# Substitutions in a minibinder against a Larkinella DUF4174 protein

An exposed proline, whose ring offered a nonpolar surface to pack against, marked the binding site on this DUF4174 domain-containing protein from Larkinella. Elsewhere the site held a loop of arginine, glutamate and two serines, along with several charged side chains on helices.

Target sequence: MLVGMIWLENAGFQSPSLKNTLAAKRDHRRVLVIYSRESSQQELDAQQKAFQAEKTGLAERDLDVIVLTDAKLPETDRRFLMQNPFNLSPATGFKGWLIGKDGGVKHAFTKPVDSGELFRIIDSMPMRQAEMSKGKKS

Starting binder, a 73-residue helical minibinder: SKVNELNEEIAQQILDFVKKDHNLEKVKKLLREKRAEVLRRKKKFSEREQKEILYVFQSIVDYALEQVEKANQ

The binder met the target with its first and third helices, and the third crossed that proline, P90. All structures and changes in binding described here were computed, and none was measured. Each candidate carried one substitution and was compared with the parent sequence, meaning the best design up to that point.

## R48M

R48M yielded a binder predicted to grip the target about as firmly as the parent sequence. In the binder's third helix, R48 had packed against the target's E38 and formed a salt bridge with it, whereas methionine made no lasting contact. The bridge apparently contributed little, as is common for ion pairs exposed to water. R48 was retained.

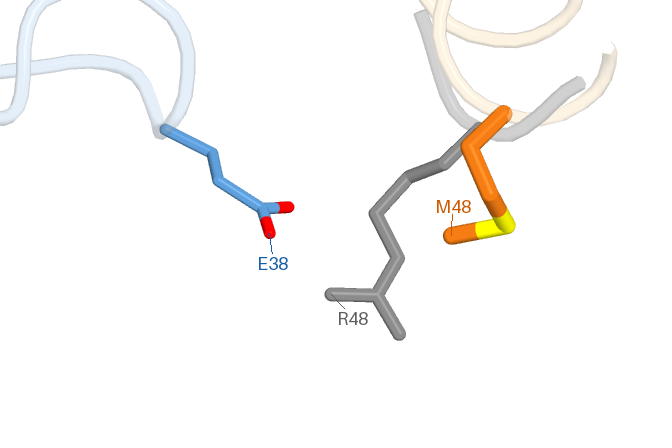
R48M beside the target's E38, with the old side chain in gray, the new one in orange and target residues in blue. Each close-up shows one of several predicted models, with close polar atoms joined by dashes; only those that persist from model to model count as bonds in the text.

## E52Q

With E52Q, binding was likely looser than in the parent sequence. E52, in the third helix, had lain against the target's R37 and hydrogen bonded to S39. The candidate could not be placed reliably on the target. Glutamine keeps the shape but loses the charge, which suggested that a carboxylate mattered near R37. E52 stayed.

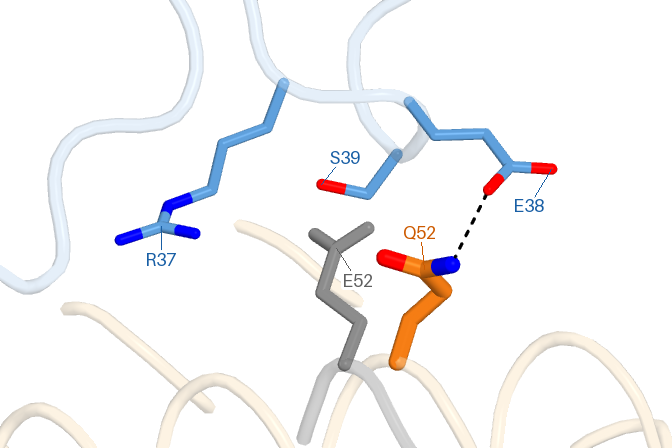
E52Q with the target's R37, E38 and S39.

## E8D

The E8D candidate was likely to bind less avidly than the parent sequence and was set aside. E8, in the first helix, had only grazed the target's A91, and the aspartate version gave no dependable model of the complex. So slight a contact did not explain the loss, though aspartate's lower helix propensity may have contributed.

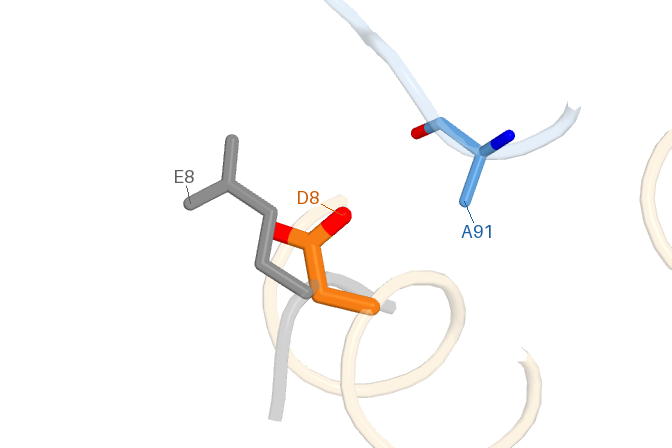
E8D near the target's A91.

## A11R

Introduced into the parent sequence, A11R produced a large predicted loss in binding. The first-helix alanine had sat at the edge of contact with the target's A91, and with arginine the binding arrangement became uncertain. A long, charged side chain was plausibly a poor match for the nonpolar P90 and A91. The substitution was dropped.

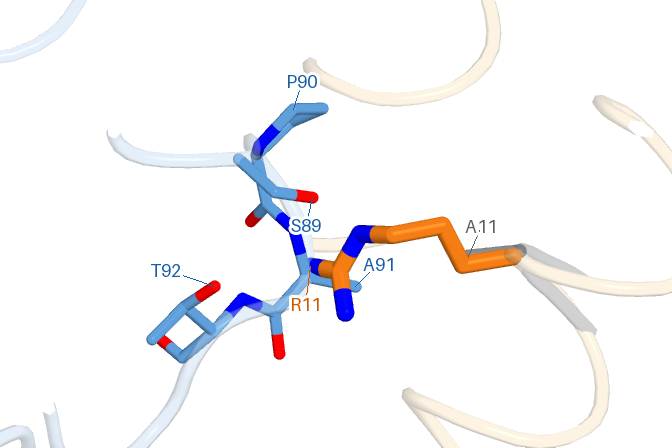
A11R, laid onto the earlier design's pose, with the target's S89, P90, A91 and T92.

## S1V

Upon S1V, the modelled complex was about as favorable as before. The binder's N-terminal serine had brushed the target's S39 and E43, while valine, which has no side-chain hydrogen-bonding group, found no stable contact. There seemed to have been little to lose, and the parent sequence stood.

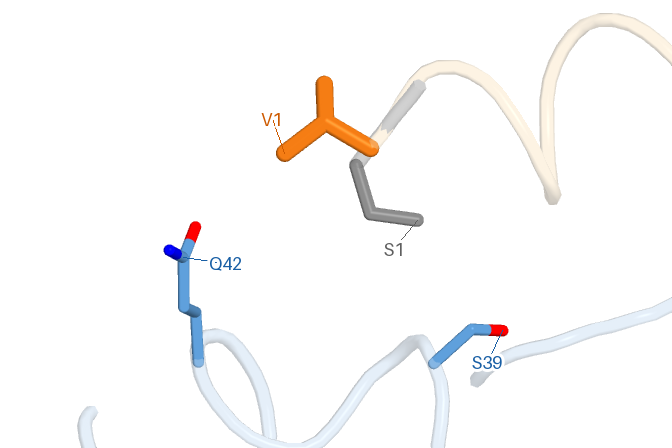
S1V with the target's S39 and Q42.

## S1N

S1N gave a binder predicted to grip the target far more firmly than the parent sequence. Where serine had made only glancing contact, asparagine hydrogen bonded to the backbone of the target's S39 and to E43. Its amide reaches farther than a serine hydroxyl and can both donate and accept, which probably suited this polar patch. Although the binder's N4 lost a hydrogen bond to S39 in this model, the candidate became the parent sequence.

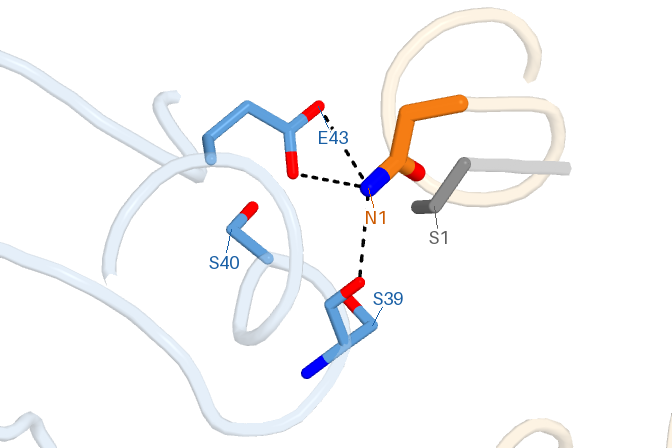
S1N with the target's S39, S40 and E43.

## N7E

For N7E, the prediction was much looser binding than with the new parent sequence. N7, in the first helix, had scarcely met the target's A91, and the glutamate candidate had no well-defined position on the target. A larger, charged group may have been hard to accommodate there, but the old contact offered little explanation. N7 was kept.

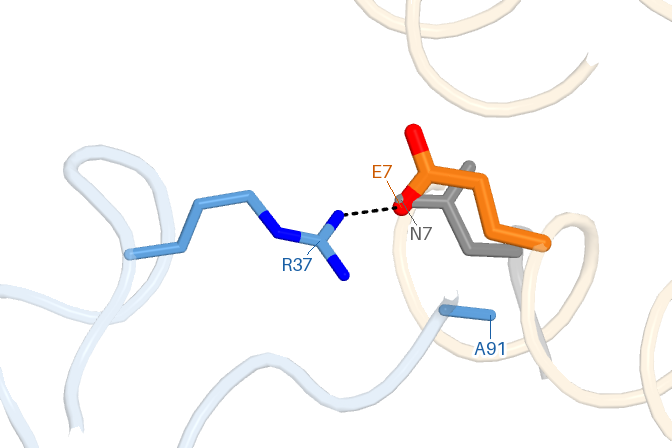
N7E with the target's R37 and A91.

## E66M

The E66M candidate was expected to bind less avidly than the parent sequence. Late in the third helix, E66 had been in marginal contact with the target's R79, and methionine held no contact at all. Opposite charges attract even without close packing, so the loss may have been electrostatic. The glutamate remained.

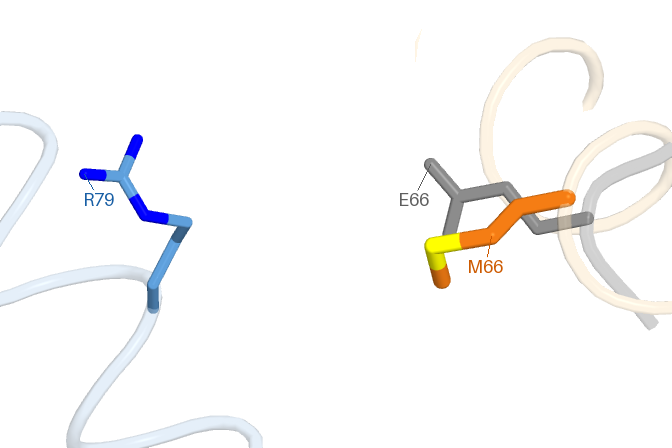
E66M beside the target's R79.

## Y55K

Y55K produced a predicted gain in binding over the parent sequence. This third-helix tyrosine had hydrogen bonded to the target's R78 in the starting design, but by now it only skimmed R37, D70 and R78. Lysine formed a salt bridge with D70, and the binder's E52 gained a hydrogen bond to the backbone of the target's E38. These gains apparently outweighed placing a positive charge near R78, and K55 was carried forward alongside N1.

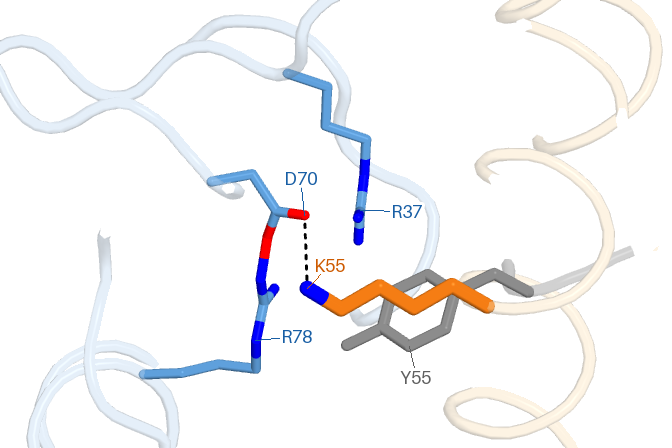
Y55K with the target's R37, D70 and R78.

## V56E

Upon V56E, the modelled complex became far less favorable. V56, in the third helix, had packed against the target's R37 and A91, and no trustworthy arrangement emerged with glutamate. Despite the nearby arginine, the position seemed to need nonpolar packing, probably because covering a carboxylate strips it of water. Valine was retained.

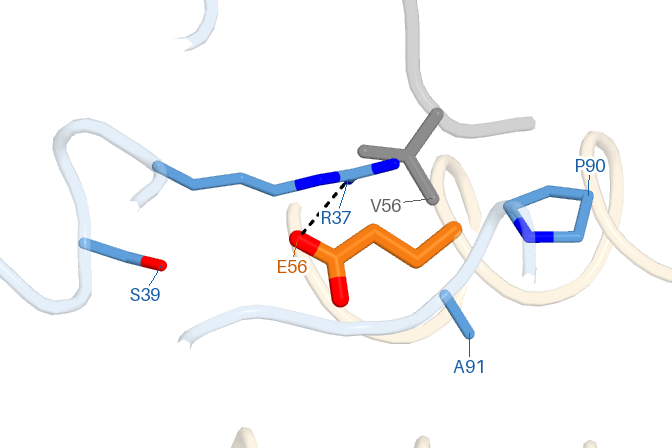
V56E with the target's R37, S39, P90 and A91.

## N4S

N4S yielded a binder predicted to hold the target more firmly than the parent sequence. In this comparison, N4 in the first helix hydrogen bonded to the target's S39 and S40, whereas serine lay only lightly against those two and G93. However, the binder's N1 gained a hydrogen bond to S40, and its R48 packed against E38. The smaller side chain may have let the N-terminus settle more closely. S4 joined the parent sequence.

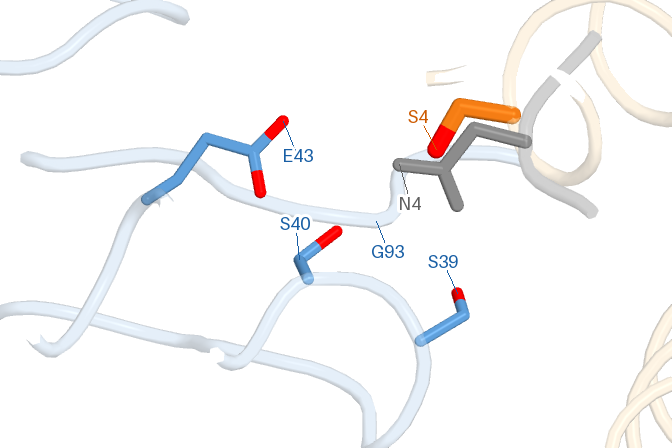
N4S with the target's S39, S40, E43 and G93.

## S4Y

With S4Y, binding was likely much looser than in the parent sequence. Tyrosine made more contact than serine, packing against the target's R37, S39 and G93 and hydrogen bonding to the S39 backbone. But the binder's N1 lost its bonds to S40 and E43, and R48 no longer packed on E38. Both substitutions here fitted the idea that bulk at position 4 interfered with N1. Serine stayed.

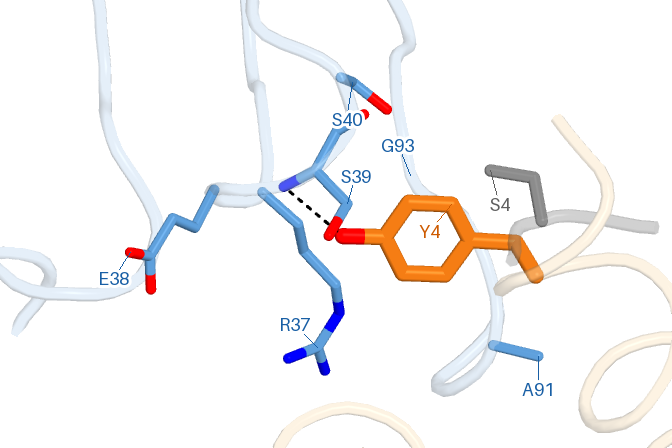
S4Y with the target's R37, E38, S39, S40, A91 and G93.

## Y63F

The Y63F candidate was likely to bind about as well as the parent sequence. Both third-helix rings rested on the target's M82 and P90, although the binder's R48 lost its packing against E38. The ring, rather than the hydroxyl, appeared to do the work on this nonpolar surface. Y63 was left in place.

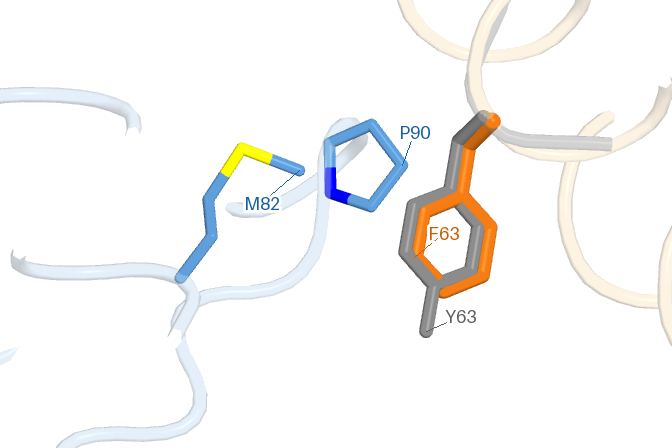
Y63F with the target's M82 and P90.

## S59Y

Introduced into the parent sequence, S59Y produced no net change in predicted binding. The third-helix serine had barely reached the target's R78 and P90. Tyrosine packed against both and against D70, to which it also hydrogen bonded, and the binder's L15 came onto P90. Meanwhile N1 lost its bond to the target's S40, and E52 its bond to the E38 backbone. Gains and losses seemed to cancel, and the candidate was not adopted.

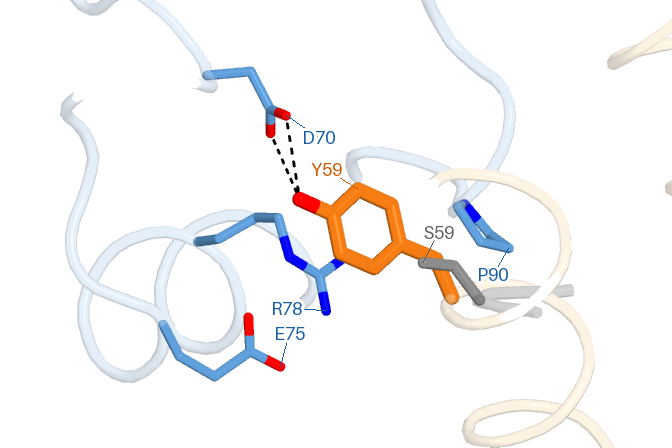
S59Y with the target's D70, E75, R78 and P90.

## N7Y

Upon N7Y, the complex was computed to be less favorable. Unlike the barely engaged asparagine, tyrosine hydrogen bonded to the target's S39 and packed on A91. The binder's I60 also reached A91, while R48 lost its packing on E38. These contacts did not readily explain the decline, though both larger replacements for N7 had fared worse, hinting at limited room. N7 remained.

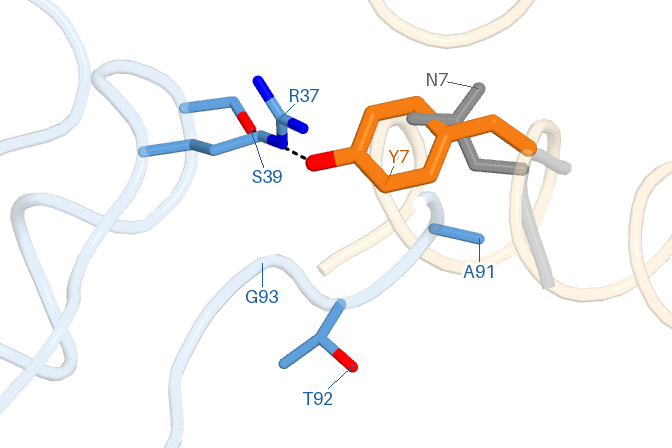
N7Y with the target's R37, S39, A91, T92 and G93.

## V3F

V3F gave a binder predicted to grip far less firmly than the parent sequence. V3, at the start of the first helix, had packed against the target's S39, and the phenylalanine candidate could not be positioned with confidence. The ring was probably too large for this close approach to the loop, and valine was kept.

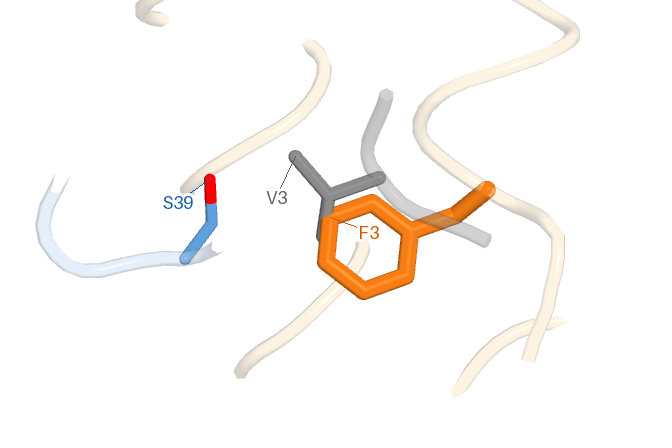
V3F beside the target's S39.

## N1H

For N1H, binding was likely looser than in the parent sequence. Asparagine had hydrogen bonded to the target's S39 backbone, S40 and E43, while histidine merely brushed E43. The binder also lost the packing of R48 on E38 and a salt bridge that E66 had by then formed with R79. Polarity alone seemed insufficient, since of four residues examined here only asparagine made these hydrogen bonds. N1 stayed.

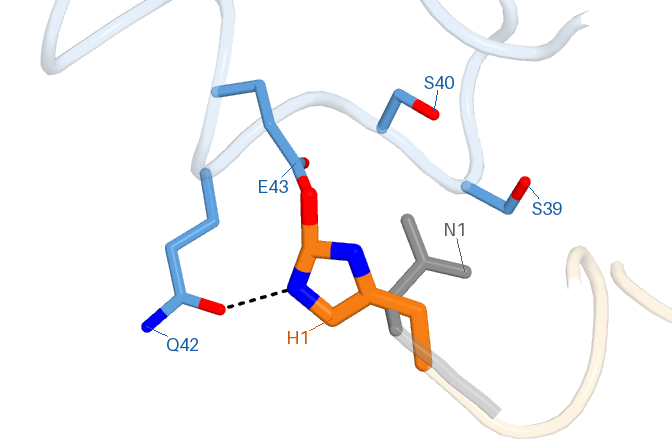
N1H with the target's S39, S40, Q42 and E43.

## A11L

The A11L candidate was expected to bind about as avidly as the parent sequence. Leucine turned alanine's marginal contact into packing on the target's P90 and A91, and the binder's N7 also packed on A91. In exchange, R48 lost its packing on E38 and E66 its bridge to R79. Leucine's tolerance suggested that arginine's earlier trouble lay in its charge or greater length. A11 was retained.

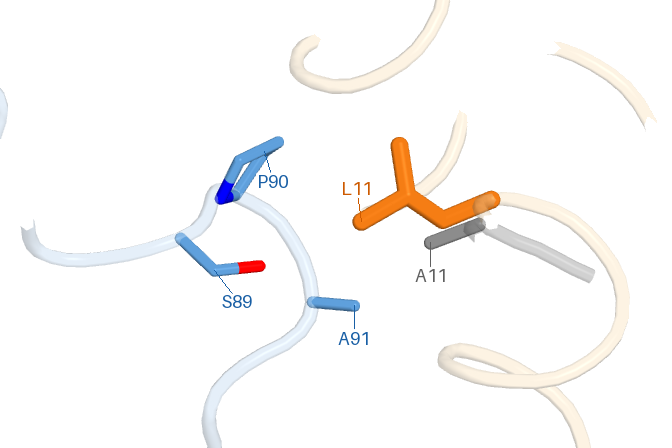
A11L with the target's S89, P90 and A91.

## R48K

R48K produced no net change in predicted binding relative to the parent sequence. Lysine kept the positive charge but hardly reached the target's E38, giving up arginine's packing and salt bridge. As with methionine, that contact appeared dispensable, and the parent sequence was unchanged.

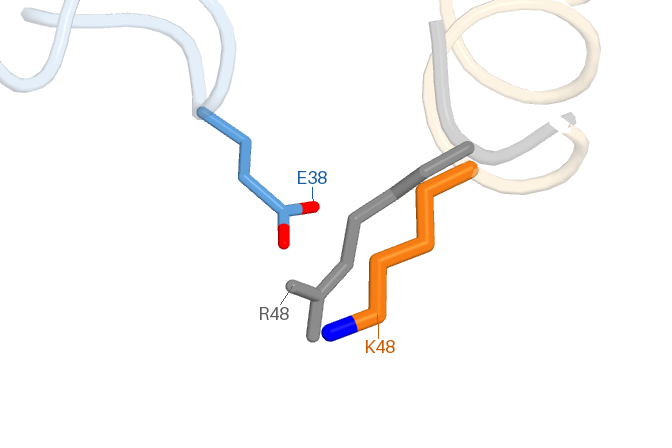
R48K beside the target's E38.

## The resulting design and the target's preferences

The best design combined S1N, N4S and Y55K. It was predicted to bind far better than the starting binder, and its interface was modelled with confidence.

Final sequence: NKVSELNEEIAQQILDFVKKDHNLEKVKKLLREKRAEVLRRKKKFSEREQKEILKVFQSIVDYALEQVEKANQ

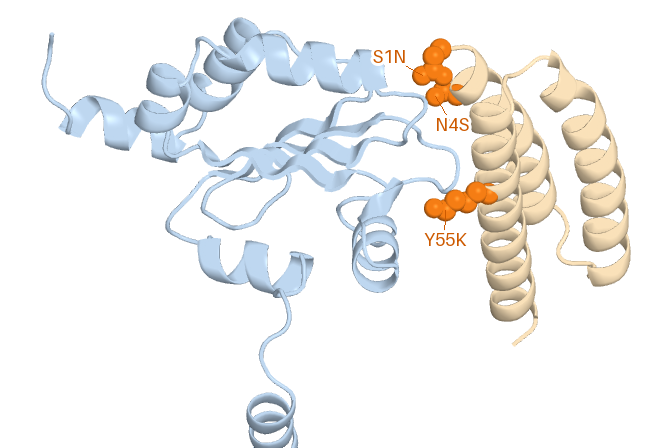
The whole final complex, with the target in pale blue, the binder in pale orange and the side chains that differ from the start as orange spheres.

At the target's S39, S40 and E43, the predictions favored a hydrogen-bonding asparagine at binder position 1, supported by a compact valine at 3 and a small serine at 4. Along the third helix, they favored glutamate at 52 by the target's R37 and S39, lysine at 55 facing D70, and glutamate at 66 facing R79. Nonpolar contact came from the binder's V56 on R37 and A91, I60 on P90 (never varied), and an aromatic ring at 63 on M82 and P90, where tyrosine and phenylalanine served about equally.

Binder position 48 tolerated both replacements, and extra packing from leucine at 11 or tyrosine at 59 brought no net benefit. The predictions argued against aromatic bulk at 3, 4 and 7, new charges at 7, 11 and 56, shortening E8 to aspartate, and neutralizing E52 or E66. They also disfavored adding contacts at the expense of the hydrogen bonds made by the binder's N1.